# Fitting a minibinder to a bacterial pyrimidine 5'-nucleotidase

This site on a bacterial pyrimidine 5'-nucleotidase mixes acidic loops, arginine-rich helices and hydrophobic side chains. Covering it displaces water from charged groups, a cost that new interactions must repay. The structures and binding effects here are computed predictions, with no experimental measurements behind them.

Target sequence: MLKYILFDLDNTLYPRSLGIFDLVIERIRNYMEVRMGFEKELARSLRQEYLRKYGSTMRGLMIHHSVNPDDFLEYVHDVGVEERLSPDTELAGLLKSITLGKGIFTSGHKPHAQRVLRCLGVEGYFPEIFDIIFTRFIPKPNPEPYRQILDHLRLEGRDCMMIEDLPANLKPAKDLGMTTVLVGPGMEAIDGVVDHTIESILGLGNILQDLT

Starting binder: MKEEAKKVGKKFYKAYKKKQFTADDIEELREIIGSDEFDDFIEYLKEEYGMSEDEILDVIEMYVFFK

In silico complex, binder last:
């Protein structure tokens, strides 16, 4: 019996076509070139090095340049979400109809998640936001954040559903026994990883009806 | 040496076009990113598919590590 739904934020609660997460990635280059003042070729070289060595630009900046992670995360998420998102009454109605526990599971920053949820008019439906700071800078698809969240909720994987736009992030959820939902236009099912596919988050209602 | 960069580069571009990276895709990409073939991988994508280096690094960060 499902008890809880974990929702990814970006490109999941709103469509990828809005380009919001693409802007976040662009801000990483901007952070290096403008805020840190690196010349373009040096910034590119450092970025390649930090991805190779640490798997993220932020980690390299933290280690080698003493960058404060909250400063970095606030900077890269400053992308004017208020200009791209509007209240979504259909989403609000859907979330209101779902009696299961609901939380956000993001590798991003909690203040960004709060802004997105507020702009969509759904912040009140998500009492818990599990962000990159909650998971001690260990991002999806590392299995550890998934275990940390289950331990916090005092739930087992089989009690949870996870909704994501990236199949790689559903693999650890599936391994822990969660029900997995892949969201996005034209997404293909993946045997043993993805239990359901939906074109948009609004398709979740049909899946929950079928499970009851 | 260059054979693995080409093989993984083709897979990377296919996954990028579909916007669907599997766990196996990510594991294989992490291996080549951490190897001596990372530069060859980048050059293959630039030459074969016309991606800029910035675009390649953006996609890696977006789909492999940050998201």
């Amino acid at each position: 019996m499902l008890k809880y739904i974990l929702f990814d934020l970006d490109n999941t609660l709103y469509p990828r076509s809005l380009g919001i997460f693409d802007l976040v990635i662009e801000r990483i280059r901007n952070y290096m070139e403008v805020r840190m003042g690196f010349e373009k070729e040096l910034a590119r070289s450092l970025r390649q090095e930090y991805l190779r060595k640490y798997g993220s630009t932020m980690r390299g900046l933290m280690i080698h340049h003493s960058v404060n992670p909250d400063d970095f995360l606030e900077y890269v998420h400053d992308v004017g979400v208020e200009e791209r998102l509007s209240p979504d009454t259909e989403l609000a109605g859907l979330l209101k109809s779902i009696t299961l526990g609901k939380g956000i599971f993001t590798s991003g920053h909690k203040p960004h998640a709060q802004r997105v949820l507020r702009c969509l008019g759904v912040e009140g439906y998500f009492p818990e936001i599990f962000d990159i700071i909650f998971t001690r800078f260990i991002p999806k698809p590392n299995p550890e954040p998934y275990r940390q969240i289950l331990d916090h909720l005092r739930l087992e994987g089989r009690d949870c559903m996870m909704i994501e736009d990236l199949p790689a992030n559903l693999k650890p959820a599936k391994d822990l026994g969660m029900t997995t939902v892949l969201v996005g236009p034209g997404m293909e099912a993946i045997d043993g990883v993805v239990d359901h596919t939906i074109e948009s988050i609004l398709g979740l209602g049909n899946i929950l009806q079928d499970l009851t | 040496m260059k054979e693995e960069a080409k093989k993984v580069g083709k897979k990377f571009y296919k996954a990028y076009k579909k916007k669907q990276f599997t766990a196996d895709d990510i594991e294989e990409l992490r291996e080549i990113i951490g190897s001596d073939e990372f530069d060859d991988f980048i050059e293959y994508l630039k030459e074969e598919y016309g991606m800029s280096e910035d675009e390649i690094l953006d996609v890696i960060e977006m789909y492999v590590f940050f998201k």

Every swap is in the binder, and each mutant is compared with the parent, the best design so far.

## Mutant 1

What do I33V + D58N do in helices 2 and 4?

Result: Computed binding holds about level, and the parent stays. Val33 rests against target Leu51, which isoleucine only grazed. Asn58 trades aspartate's salt bridges to target Arg29 and Arg47 for hydrogen bonds to target Glu26 and Arg47, possibly offsetting the lost charge.

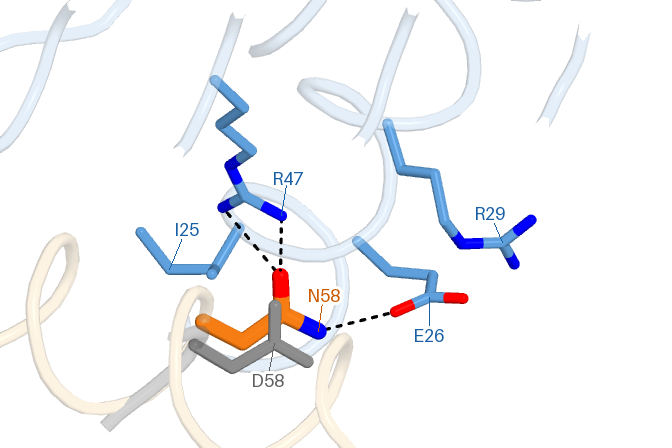
D58N beside target Ile25, Glu26, Arg29 and Arg47, with the old side chain gray, the new orange and target residues blue. Here and below, any dashes link polar atoms that lie close in one sampled model; a bond that most other predictions lack is treated as absent in the text.

## Mutant 2

How does helix 4 take Y63W + F66K?

Result: Computed binding goes down. Trp63 lies against target Arg16 without tyrosine's hydrogen bond, while Lys66 gives up phenylalanine's hydrophobic contacts with target Phe21 and Ile25. Either loss could be responsible.

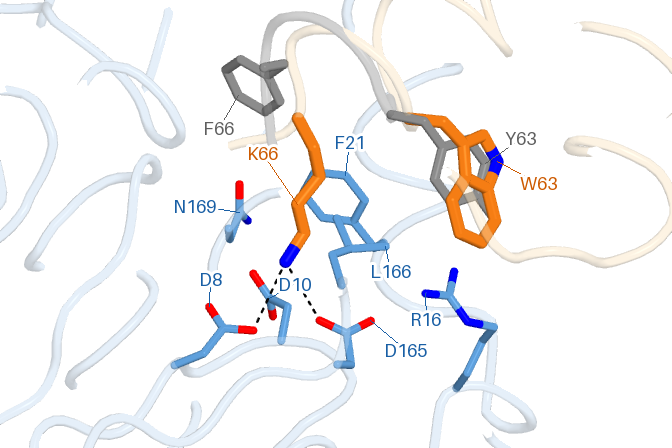
Y63W + F66K with target Arg16, Phe21 and Leu166.

## Mutant 3

What follows from K19G + E61L, in a loop and helix 4?

Result: Computed binding falls sharply. Glu61 paired with target Arg47 and hydrogen-bonded to target Thr57; leucine can do neither and meets target Ile25 instead. Gly19 also loses lysine's contact with target Arg16.

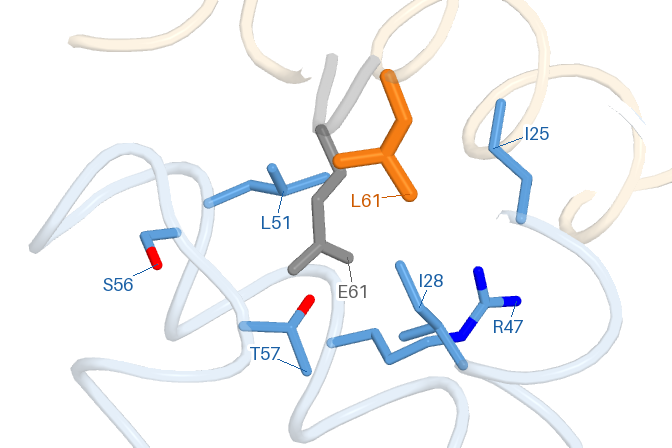
E61L with target Ile25, Arg47 and Thr57.

## Mutant 4

How does A23E + I33V + D54E + K67Q fare?

Result: The set is expected to hurt. At the binder's tip, neutral Gln67 loses lysine's salt bridges to target Asp8, Glu164 and Asp165. Glu23 pairs with target Lys171 and Glu54 switches its bridge from target Arg44 to Arg29, but both approach target acids. Val33 again meets target Leu51.

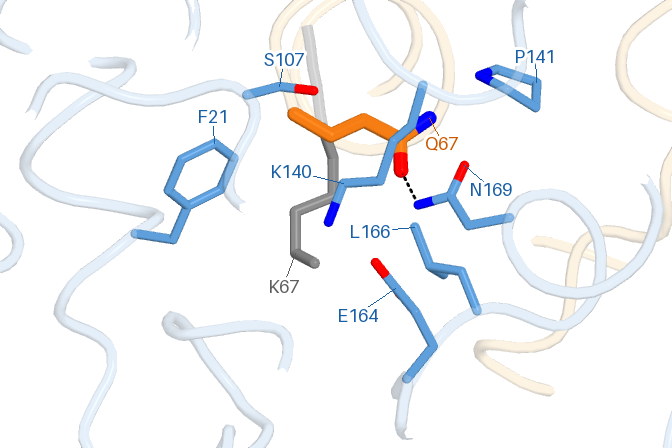
K67Q with target Phe21, Glu164 and Leu166.

## Mutant 5

What happens with K19H + M62K?

Result: Computed binding goes up, making this the parent. In helix 4, Lys62 keeps methionine's contacts with target Phe21 and Ile25 and adds a salt bridge to target Asp22. A hydrocarbon stem with a charged tip plausibly suits that boundary. His19 adds a hydrogen bond to target Arg16 as binder Tyr63 loses one, so either swap may contribute.

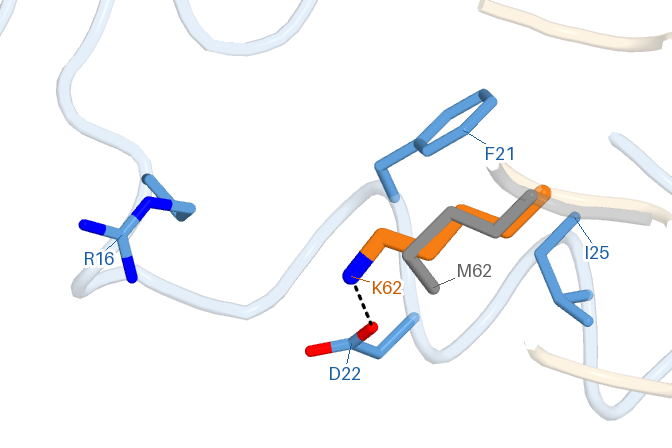
M62K with target Phe21, Asp22 and Ile25.

## Mutant 6

Where does D54N + F66K lead?

Result: Predicted binding declines. Asn54 loses aspartate's salt bridge to target Arg44. Phe66 nestled among target Phe21, Ile25, Ile28 and Leu73, whereas lysine keeps only the first, probably because its charge suits that oily patch poorly.

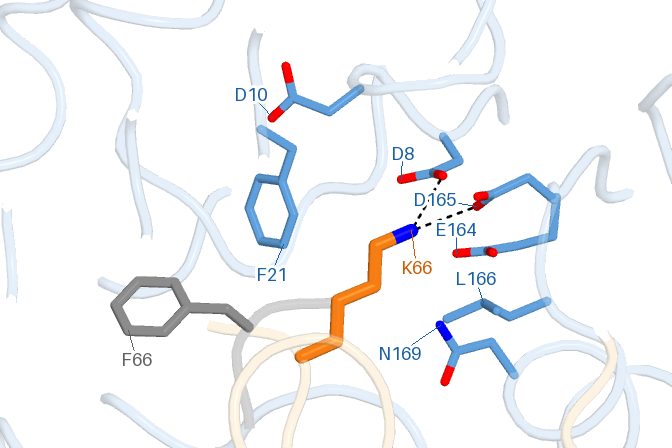
F66K with target Phe21, Leu166 and Asn169.

## Mutant 7

What is the effect of Q20Y + L57S + D58E + K67M?

Result: Computed binding goes down. Met67 stays beside target Phe21 but cannot form lysine's bridges to target Asp8 and Asp165. In helix 4, small Ser57 loses leucine's contacts with target Arg47 and Gln48, and Glu58 loses the bridge to that arginine. Loop residue Tyr20 exchanges target Met187 for Pro167 and Ile190.

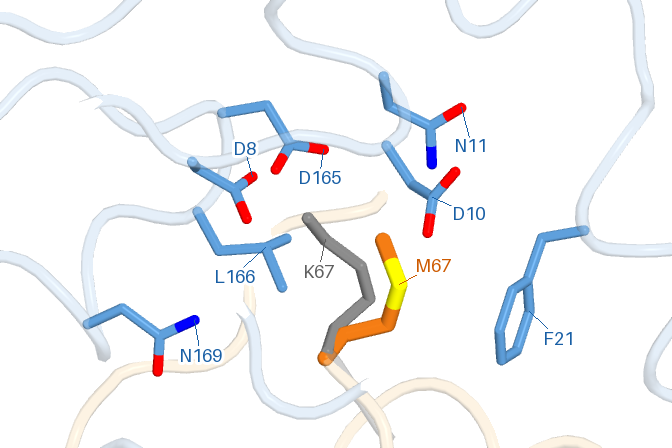
K67M with target Asp8, Phe21 and Asp165.

## Mutant 8

What comes of G34S + V64L, in helices 2 and 4?

Result: The pair is expected to help and is carried forward. Both positions only skim the target before and after, so their contacts do not explain the gain. Elsewhere, binder His19, Phe65 and Phe66 gain contacts with target Asp165, Ile132 and Val76, respectively. Both new residues favor helices more than the old ones, which may steady the fold.

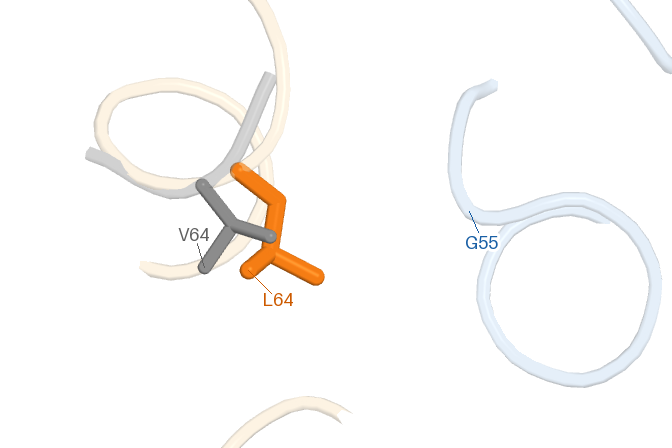
V64L with target Gly55.

## Mutant 9

How do the aromatic swaps H19W + S34Y perform?

Result: Computed binding drops steeply. Trp19 still touches target Arg16 but lacks histidine's hydrogen bond to target Asp165. Tyr34 leans on target Arg52, which serine hardly reached. Added bulk at either position may disturb the fit.

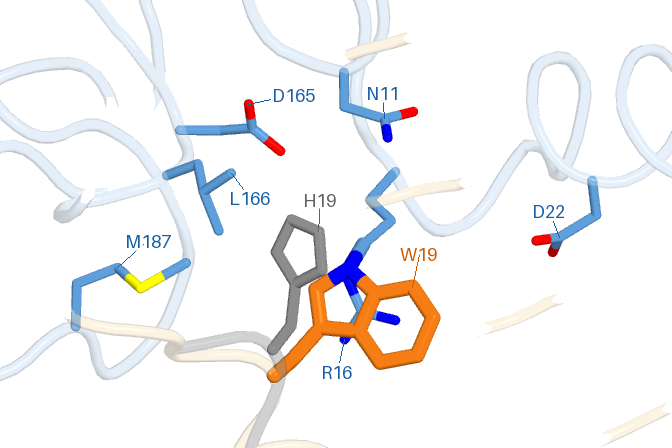
H19W with target Arg16 and Asp165.

## Mutant 10

What does A23V + F38L + F66V + K67E change?

Result: These swaps are expected to hurt badly. Glu67 pairs with target Lys140 but brings negative charge near target Asp8 and Glu164, likely replacing lysine's attraction with repulsion. Val66 leaves the hydrophobic patch phenylalanine occupied. Val23 adds contact with target Ala168, and Leu38 in helix 3 retains target Gln48 and Arg52.

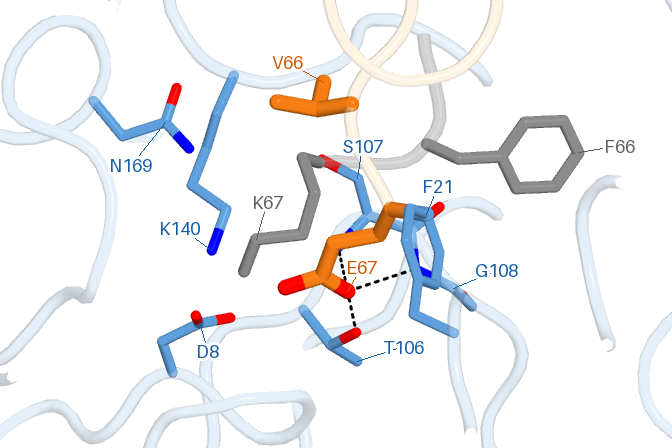
F66V + K67E with target Asp8, Phe21 and Lys140.

## Mutant 11

What about T22V + L57W?

Result: Computed binding goes far down. The binder's loop position 22 remains marginal to the interface. Trp57 adds contact with target Arg44, but the backbone hydrogen bond to target Arg47 disappears. Binder Phe38 loses target Arg52, and binder Asp39 its bond to target Gln48, suggesting that the large ring crowds helix 3.

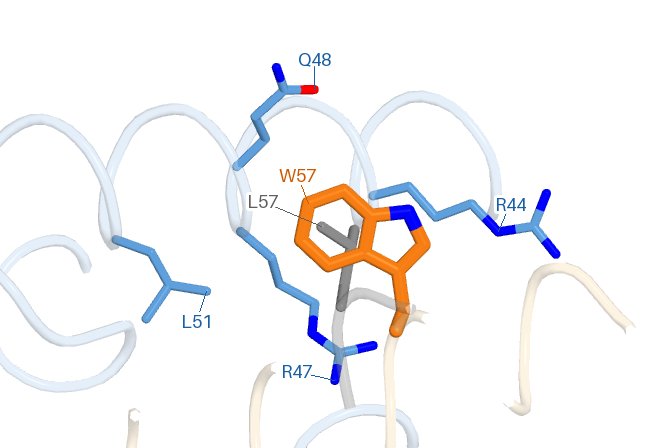
L57W with target Arg44, Arg47, Gln48 and Leu51.

## Mutant 12

How does K62V + F66R compare with the parent?

Result: Predicted binding is much weaker. Val62 keeps lysine's hydrophobic contacts but forfeits the bridge to target Asp22. Arg66 abandons phenylalanine's place among target Phe21, Ile25, Ile28, Phe72 and Val76 for only glancing contacts elsewhere.

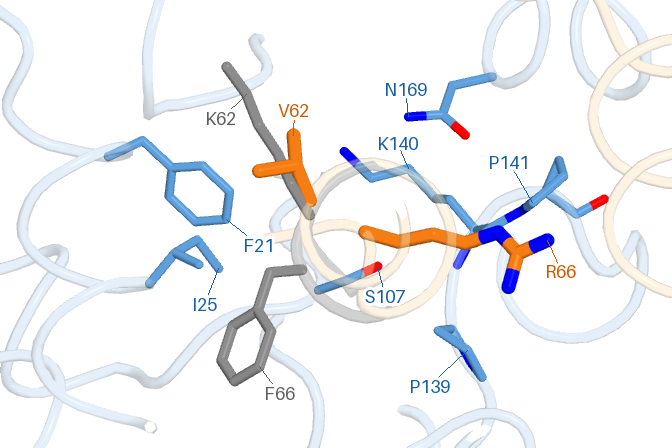
K62V + F66R with target Phe21, Ile25, Pro139 and Lys140.

## Mutant 13

What happens under F21Y + A23L + F38T + D54E?

Result: Computed binding falls a long way. Short Thr38 cannot match phenylalanine's packing on target Gln48 and Arg52, and binder Asp39 and Ile42 also release that glutamine, so helix 3 may loosen. Glu54 trades target Arg44 for Lys40 and nears target Glu33. Tyr21 and Leu23 gain contacts with target Leu166 and Pro141, respectively, without rescuing the set.

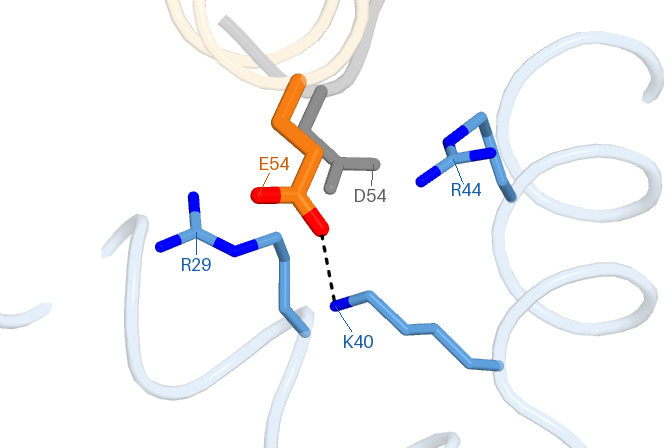
D54E with target Arg29, Lys40 and Arg44.

## Mutant 14

What do the loop swaps F21Y + K67V bring?

Result: They are expected to hurt. Tyr21 preserves the backbone hydrogen bond to target Ala168. Val67 loses lysine's bridges to target Asp8 and Asp165 and scarcely reaches the target, making it the likelier cause.

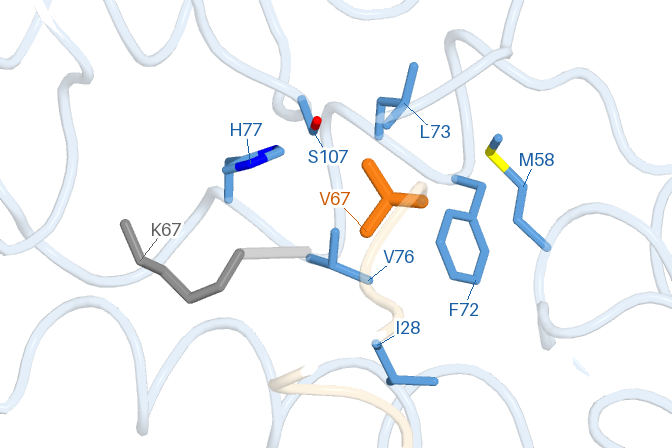
K67V, with the old binder laid onto the new pose, and target Phe72, His77 and Ser107.

## Mutant 15

How does E4K + F21I + I33V + E61D turn out?

Result: Computed binding goes up, and this becomes the parent. Ile21 keeps the backbone bond to target Ala168 and adds contact with target Leu166, while Val33 settles against target Leu51. Shorter Asp61 preserves glutamate's bonds to target Arg47 and Thr57. Position 4, in the binder's helix 1, makes no lasting contact either way. No single swap can claim the gain.

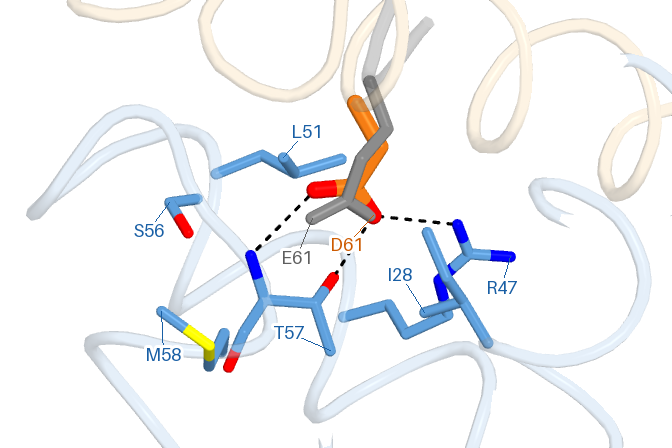
E61D with target Arg47, Leu51 and Thr57.

## Which design comes out on top?

Mutant 15 does, with predicted binding far above the start. It carries E4K + K19H + F21I + I33V + G34S + E61D + M62K + V64L.

Final binder: MKEKAKKVGKKFYKAYKKHQITADDIEELREIVSSDEFDDFIEYLKEEYGMSEDEILDVIDKYLFFK

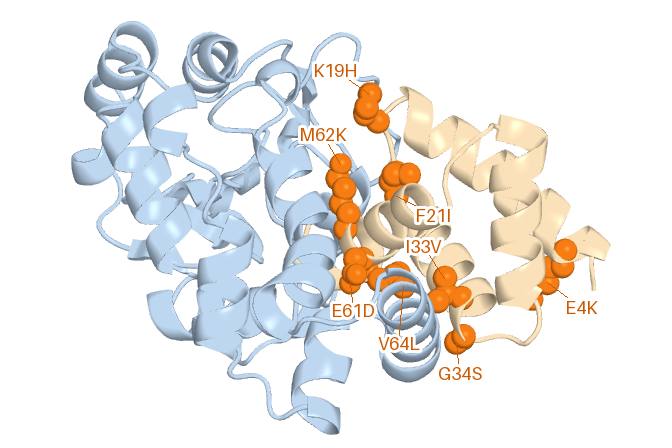
The final complex, with the target pale blue, the binder pale orange and side chains that differ from the start as orange spheres.

## What does this target want from a binder?

The predictions favor an interface carried by helix 4 and the binder's tip, though grouped swaps make each assignment an inference. Binder position 67 suits lysine, facing target Asp8, Glu164 and Asp165. Position 66 suits phenylalanine, against target Ile25, Ile28 and Phe72. Lysine at binder position 62 complements target Asp22, while aspartates at 54, 58 and 61 meet target Arg44 and Arg47, though asparagine appears tolerable at 58. Binder Leu57 and Phe38 cover the area around target Leu51, and binder His19 supplies a hydrogen bond.

The predictions disfavor mutants that neutralize or reverse the charge at binder position 67, put charged or small residues at 66, remove the acid at 61, lengthen it at 54, shrink Phe38 to threonine, or place tryptophan at 19 or 57.